# Reviewing a minibinder against a DUF218 domain-containing protein

The starting design was a helical minibinder of 90 residues, set against a DUF218 domain-containing protein from Euthyneura, in a sequence that may represent just one domain.

Target: MRQILLQCAKVLWDFARLNQIPVKSEVMIVLGNDDPRTAEYAADLFLEGWAPLVLVTGKDGSGTKGKLPNNSTEAEVFRDLMVARGVPTESILLETEATNTGENIMFSQTLLGQKGIAPSRVMLVTKSIMELRAALTFKKQWRGAEQVSLSVCSPPLTLLEYPSPNVGTMDHVVCYLVDNFAKLTQYAELGFQAPIAIPPHVQRAYSILLTQLQEQR

Starting design: MSRSDLARKFRRLSPRERRRFLRELARAKRRLRRLAARGDYDAAMEVFFDVFDDLEGFSARDVIELLRRLAAGDPYVQAFLAKLRRAFVG

The binder engaged the target through its third and fifth helices. Its Tyr41, Met45, Phe80, Lys83 and Leu84 gathered around target Leu160. Binder Asp42 and Glu46 faced target Lys10, while Phe49, Phe52 and Phe88 lay against the helix carrying target Gln3. Every structure and every statement about binding here comes from computation, not experiment.

## Ala87→Tyr and Gly90→Lys

Binder Ala87 touched target Leu6 and Met170 and hydrogen-bonded through its backbone to Arg2. Binder Gly90 made backbone hydrogen bonds with target Thr169, Met170 and Asp171. Replacing both was predicted to impair binding severely, and the variant could not be placed reliably. Tyrosine may have been too bulky, or lysine may have disturbed the backbone pairing.

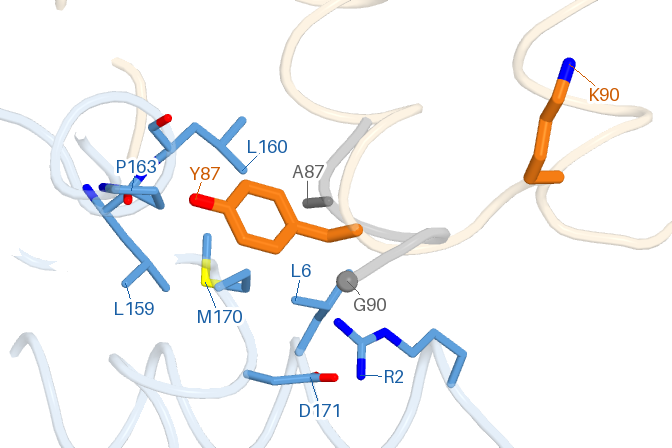
Ala87→Tyr and Gly90→Lys overlaid on the earlier pose near target Arg2, Leu6, Met170 and Asp171, with old side chains gray, new ones orange and target residues blue. Each close-up shows one of several predicted models, with close polar atoms joined by dashes; the text goes by what most predictions agree on, which may be fewer bonds.

## Glu46→Gly and Ala87→Met

Binder Glu46 formed a salt bridge with target Lys10, close to the like charge of Asp14. This variant removed that side chain and lengthened Ala87, beside target Leu6 and Met170. Predicted affinity was far lower, with no dependable pose. Glycine can destabilize a helix and methionine needs room, so either could have been responsible.

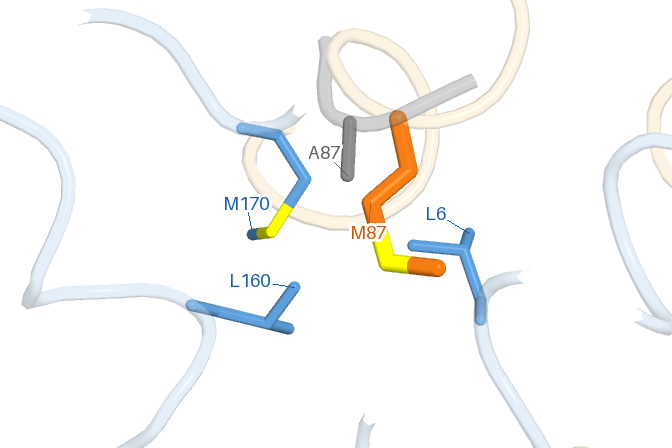
Ala87→Met overlaid on the earlier pose, with target Leu6, Leu160 and Met170.

## Ala71→Phe

Ala71, in the binder's fourth helix, had no lasting contact with the target. Phenylalanine there was predicted to impair binding and left the pose uncertain. The contacts offer no explanation, though a large ring might have disrupted the binder's own packing.

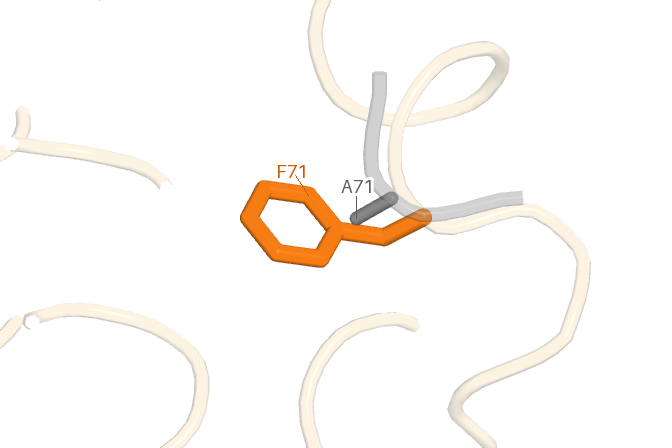
Ala71→Phe overlaid on the earlier pose, with no target residue close enough to draw.

## Ala87→Met

Here binder Ala87, against target Leu6 and Met170, became methionine with no accompanying mutation. Predicted affinity fell steeply, and no trustworthy complex emerged. This mutation was thus sufficient for a loss like that of the earlier pair. Together with the tyrosine variant, it suggested that the backbone approached the target too closely for a large side chain.

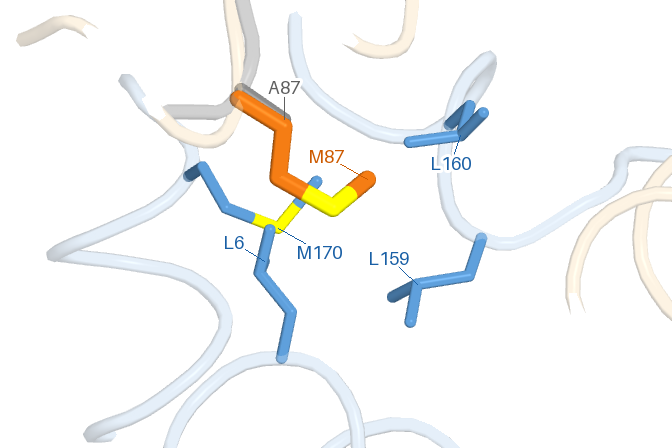
Ala87→Met overlaid on the earlier pose among target Leu6, Leu159, Leu160 and Met170.

## Asp42→Met and Glu46→Trp

Binder Asp42 touched target Lys10 and Thr158 and hydrogen-bonded to Trp13 and the backbone of Leu159. Like Glu46, which paired with Lys10, it lay near target Asp14. Making both acids hydrophobic was predicted to impair binding greatly, and the placement became unreliable. The variant left Lys10 without either acidic neighbour and also added bulk, but the two mutations could not be judged separately.

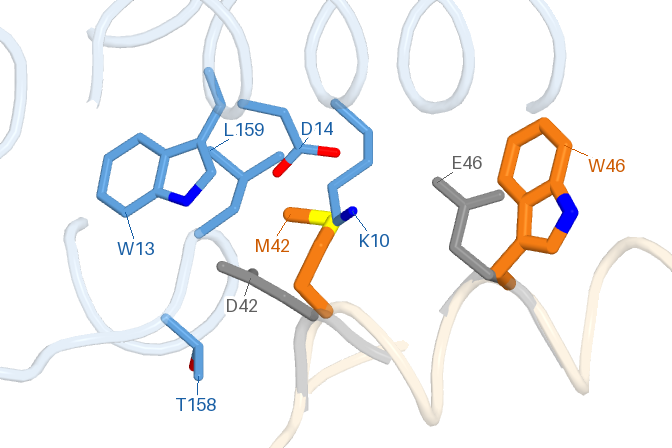
Asp42→Met and Glu46→Trp overlaid on the earlier pose beside target Lys10, Trp13, Asp14, Thr158 and Leu159.

## Phe52→Gly

Binder Phe52, at the end of the third helix, rested against target Gln3. With glycine in its place, predicted affinity was much lower and the pose unresolved. So large a loss from so modest a contact hinted that the ring also supported the binder's shape.

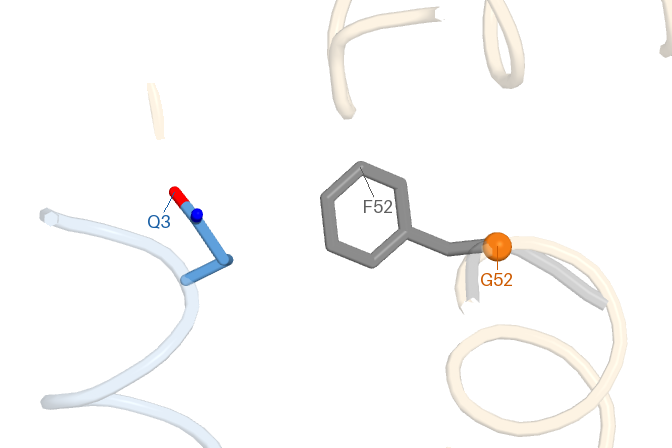
Phe52→Gly overlaid on the earlier pose next to target Gln3.

## Phe52→His and Phe88→Val

Both binder rings touched target Gln3, and Phe88 also covered Arg2 and Leu6. The double mutation was predicted to impair binding, and its position on the target was doubtful. Histidine is more polar than phenylalanine and valine is smaller, so lost hydrophobic packing at either site was a plausible cause.

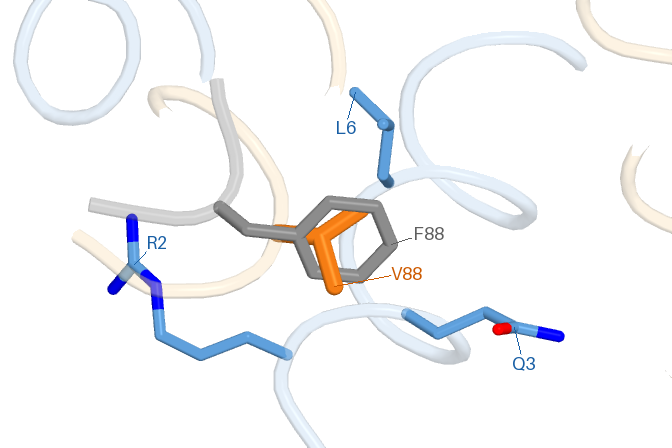
Phe88→Val with target Arg2, Gln3 and Leu6.

## Asp42→Lys

This mutation reversed the charge of binder Asp42, which sat by target Lys10 and Asp14 and hydrogen-bonded to Trp13 and the Leu159 backbone. Predicted affinity dropped sharply, leaving no credible pose. Lysine might have complemented Asp14, but it also put a positive charge beside Lys10 and could not accept hydrogen bonds. The site seemed to need a short acceptor.

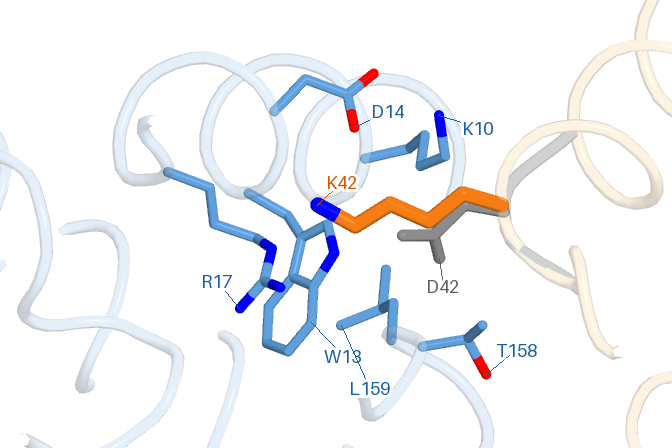
Asp42→Lys overlaid on the earlier pose, with target Lys10, Trp13, Asp14, Arg17 and Leu159.

## Ala26→Arg

Ala26 lay in the binder's second helix, without a steady target contact. Arginine there was predicted to improve binding, making this variant the best design so far, and the mutation was carried forward. Arg26 made no steady contact either, so the interface did not account for the gain.

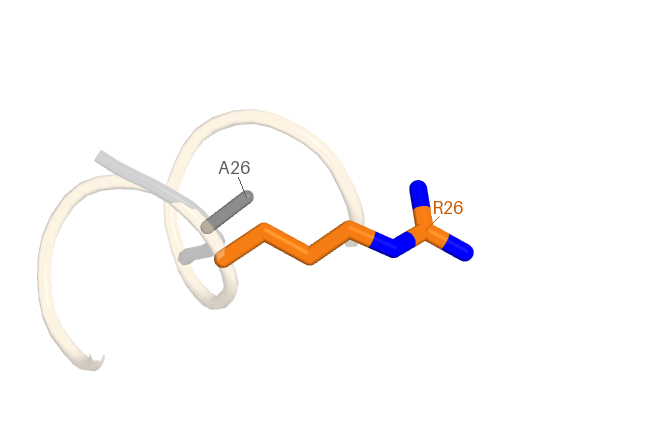
Ala26→Arg, with no target residue near enough to be shown.

## Val51→Ala

Binder Val51 belonged to the third helix but did not consistently touch the target. Shortening it gave a far lower predicted affinity than the best design so far. Ala51 also stayed clear of the target, yet binder Met45 lost contact with target Leu159, and binder Leu84 with Leu160. Valine probably helped hold the binding helices in position.

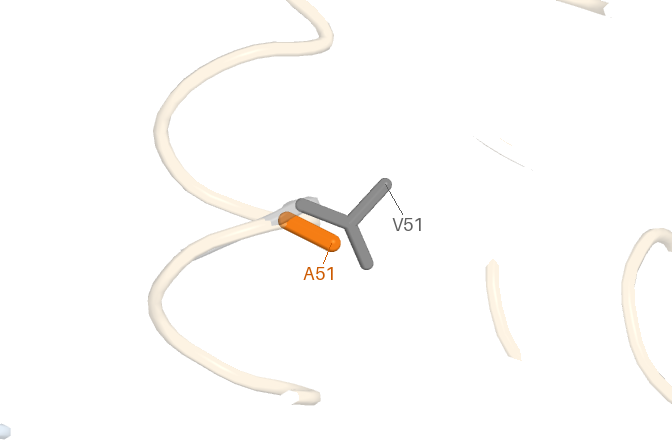
Val51→Ala with the old binder overlaid on the new pose and no target residue in drawing range.

## Asp42→Lys and Phe52→Leu

This variant combined the charge reversal at binder Asp42, beside target Lys10 and Trp13, with a smaller hydrophobic residue for Phe52, beside target Gln3. It was predicted to impair binding heavily and had no reliable placement. Lys42 alone had already caused a large predicted loss, so little could be learned about Leu52.

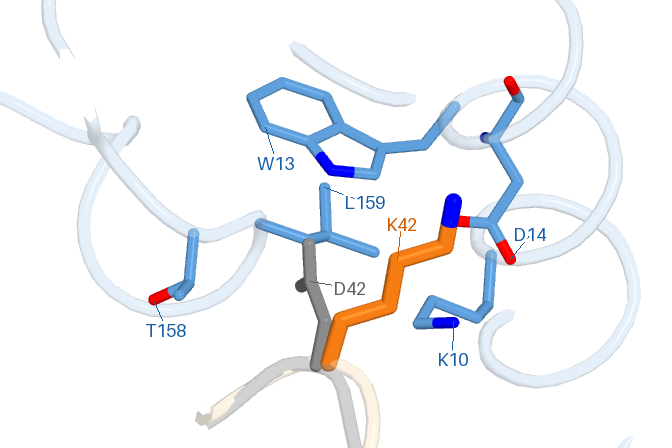
Asp42→Lys overlaid on the earlier pose near target Lys10, Trp13, Asp14 and Thr158.

## Leu22→Arg and Lys83→Arg

Binder Leu22, in the second helix, had no regular target partner, while Lys83 lay against target Leu160 and Glu161. With arginine at both, predicted affinity was much lower and the complex uncertain. Position 83 kept its charge but gained a broader tip, and position 22 may have brought a charge into the binder's core. Neither was tested alone.

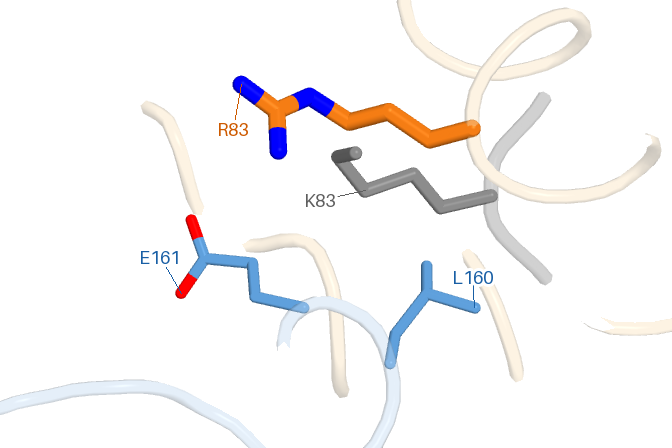
Lys83→Arg beside target Leu160 and Glu161.

## Phe52→Leu and Asp53→Glu

Binder Phe52 contacted target Gln3, and Asp53, in the following loop, only grazed Gln7. These two conservative mutations were predicted to impair binding strongly, and no convincing pose was found. The result fitted a need for phenylalanine at 52, although the longer acid could equally have upset the loop.

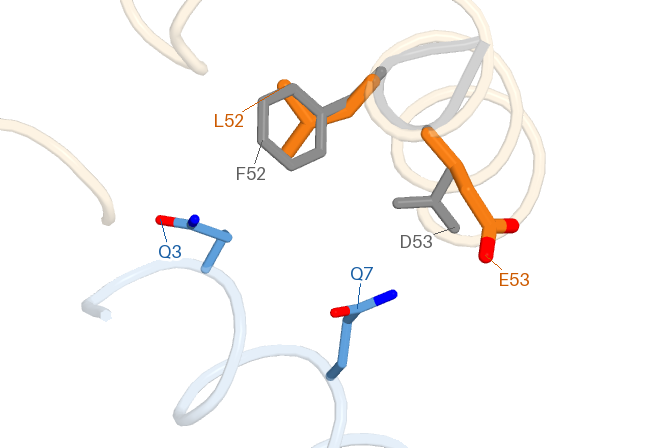
Phe52→Leu and Asp53→Glu overlaid on the earlier pose, with target Gln3 and Gln7.

## Glu46→Leu

This mutation removed the salt bridge between binder Glu46 and target Lys10, along with a negative charge near Asp14. Predicted affinity was higher, and Leu46 joined Arg26 in the best design so far.

The pose shifted, with Leu46 settling against target Leu6 and Gln7. Binder Asp42 took over the Lys10 salt bridge, touched Leu159 and gained a hydrogen bond to the Leu160 backbone. It also moved away from Asp14 and gave up its bond to Trp13, while binder Phe49 lost contact with Gln7. One acid apparently sufficed for Lys10, freeing position 46 for hydrophobic packing. The earlier glycine and tryptophan variants were not clean comparisons, since each carried a second mutation.

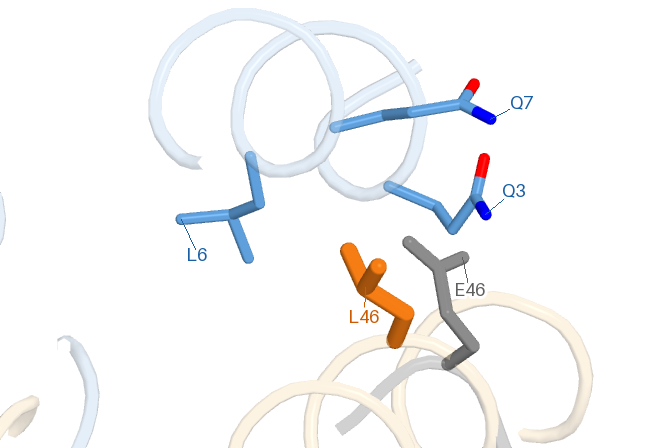
Glu46→Leu with target Gln3, Leu6 and Gln7, the old binder overlaid on the new pose.

## Pro15→Arg and Ala60→Asp

Binder Pro15, in the second helix, made no sustained target contact, and Ala60, in the fourth, just brushed target Arg2. The pair was predicted to improve binding, and both mutations entered the best design so far. Asp60 formed a salt bridge with Arg2, whereas Arg15 found no steady partner. The new charge pair was the more visible explanation, but no variant isolated it.

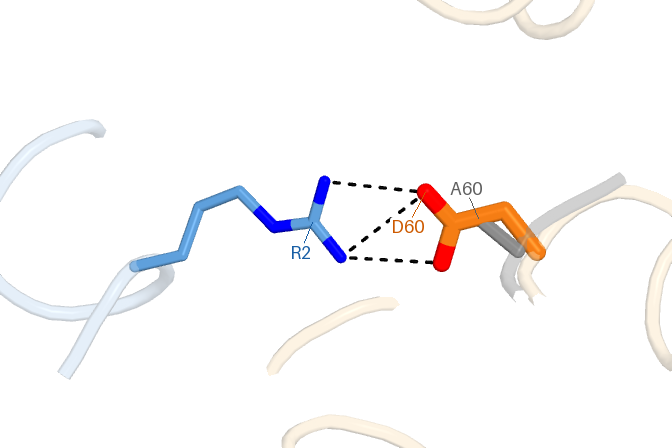
Ala60→Asp alongside target Arg2.

## Asp42→Phe

Binder Asp42 now held the salt bridge to target Lys10, touched Thr158 and Leu159, and hydrogen-bonded to the backbones of Leu159 and Leu160. Phenylalanine made predicted affinity far lower, with no secure pose. A ring could supply none of these polar bonds. Like methionine and lysine before it, it probably lacked the compact carboxylate this site needed.

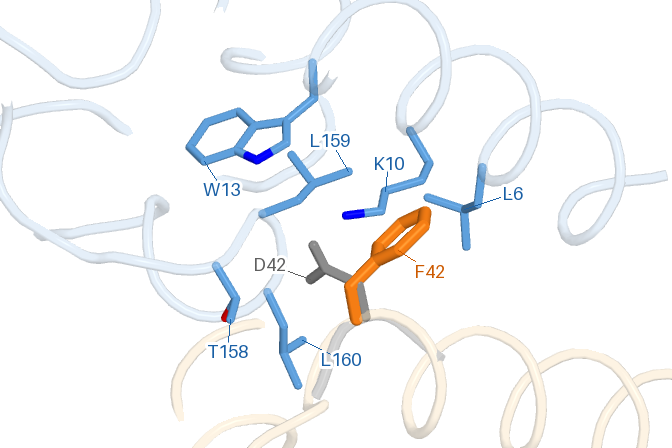
Asp42→Phe overlaid on the earlier pose among target Lys10, Trp13, Thr158, Leu159 and Leu160.

## Phe52→Ala

By this stage, binder Phe52 no longer touched the target consistently. Replacing it with alanine was predicted to impair binding. Ala52 made no steady contact, and neighbouring Asp53 lost its hydrogen bond to the backbone of target Arg2. The ring may have braced that loop, a structural role consistent with the losses in the glycine, histidine and leucine variants.

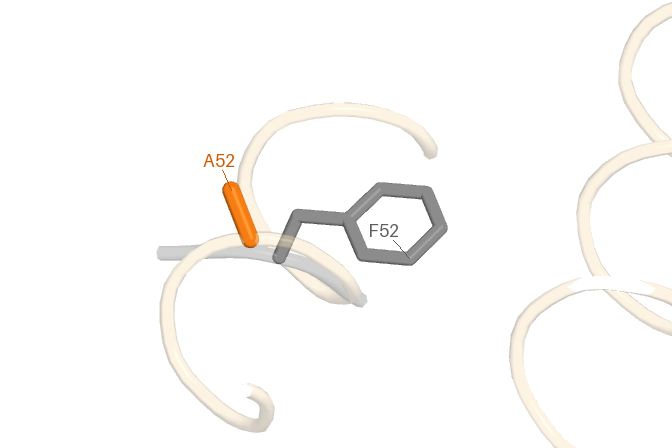
Phe52→Ala, with no target residue close enough to appear.

## The final design

The best design overall carried Pro15→Arg, Ala26→Arg, Glu46→Leu and Ala60→Asp. Its predicted affinity was far higher than that of the starting design, and its interface was modelled with confidence.

Final design: MSRSDLARKFRRLSRRERRRFLRELRRAKRRLRRLAARGDYDAAMLVFFDVFDDLEGFSDRDVIELLRRLAAGDPYVQAFLAKLRRAFVG

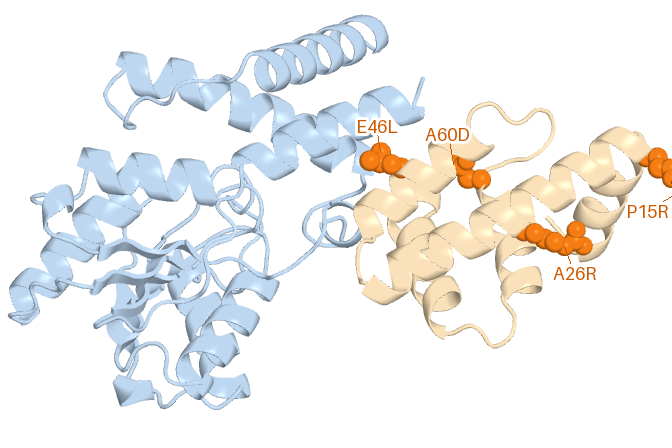
The whole final complex, with the target pale blue, the binder pale orange and side chains that differ from the start as orange spheres.

## What the predictions favored on this target

The predictions favored a hydrophobic centre over target Leu6, Leu159, Leu160 and Met170. Binder Tyr41, Met45, Phe80 and Lys83 surrounded Leu160, while Met45, Leu46, Phe49 and Phe88 covered Leu6. Of these, only position 46 was varied alone, and leucine was preferred to glutamate. Position 87 appeared to need a small residue such as alanine, which in the final model touched target Pro163 and paired its backbone with Met170.

Around that centre, the favored design had specific polar partners. The best supported was a short acid at binder position 42, engaging target Lys10 and the Leu159 and Leu160 backbone. Binder Asp60 paired with target Arg2, Lys83 paired with Glu161, and Asp53 hydrogen-bonded to the backbone of Met1, Arg2 and Gln3, though none of these three was tested individually.

The predictions argued against bulk at binder positions 71 and 87, against a positive or large hydrophobic residue at 42, and against trimming Val51 or Phe52, which seemed to support the interface without steadily touching the target.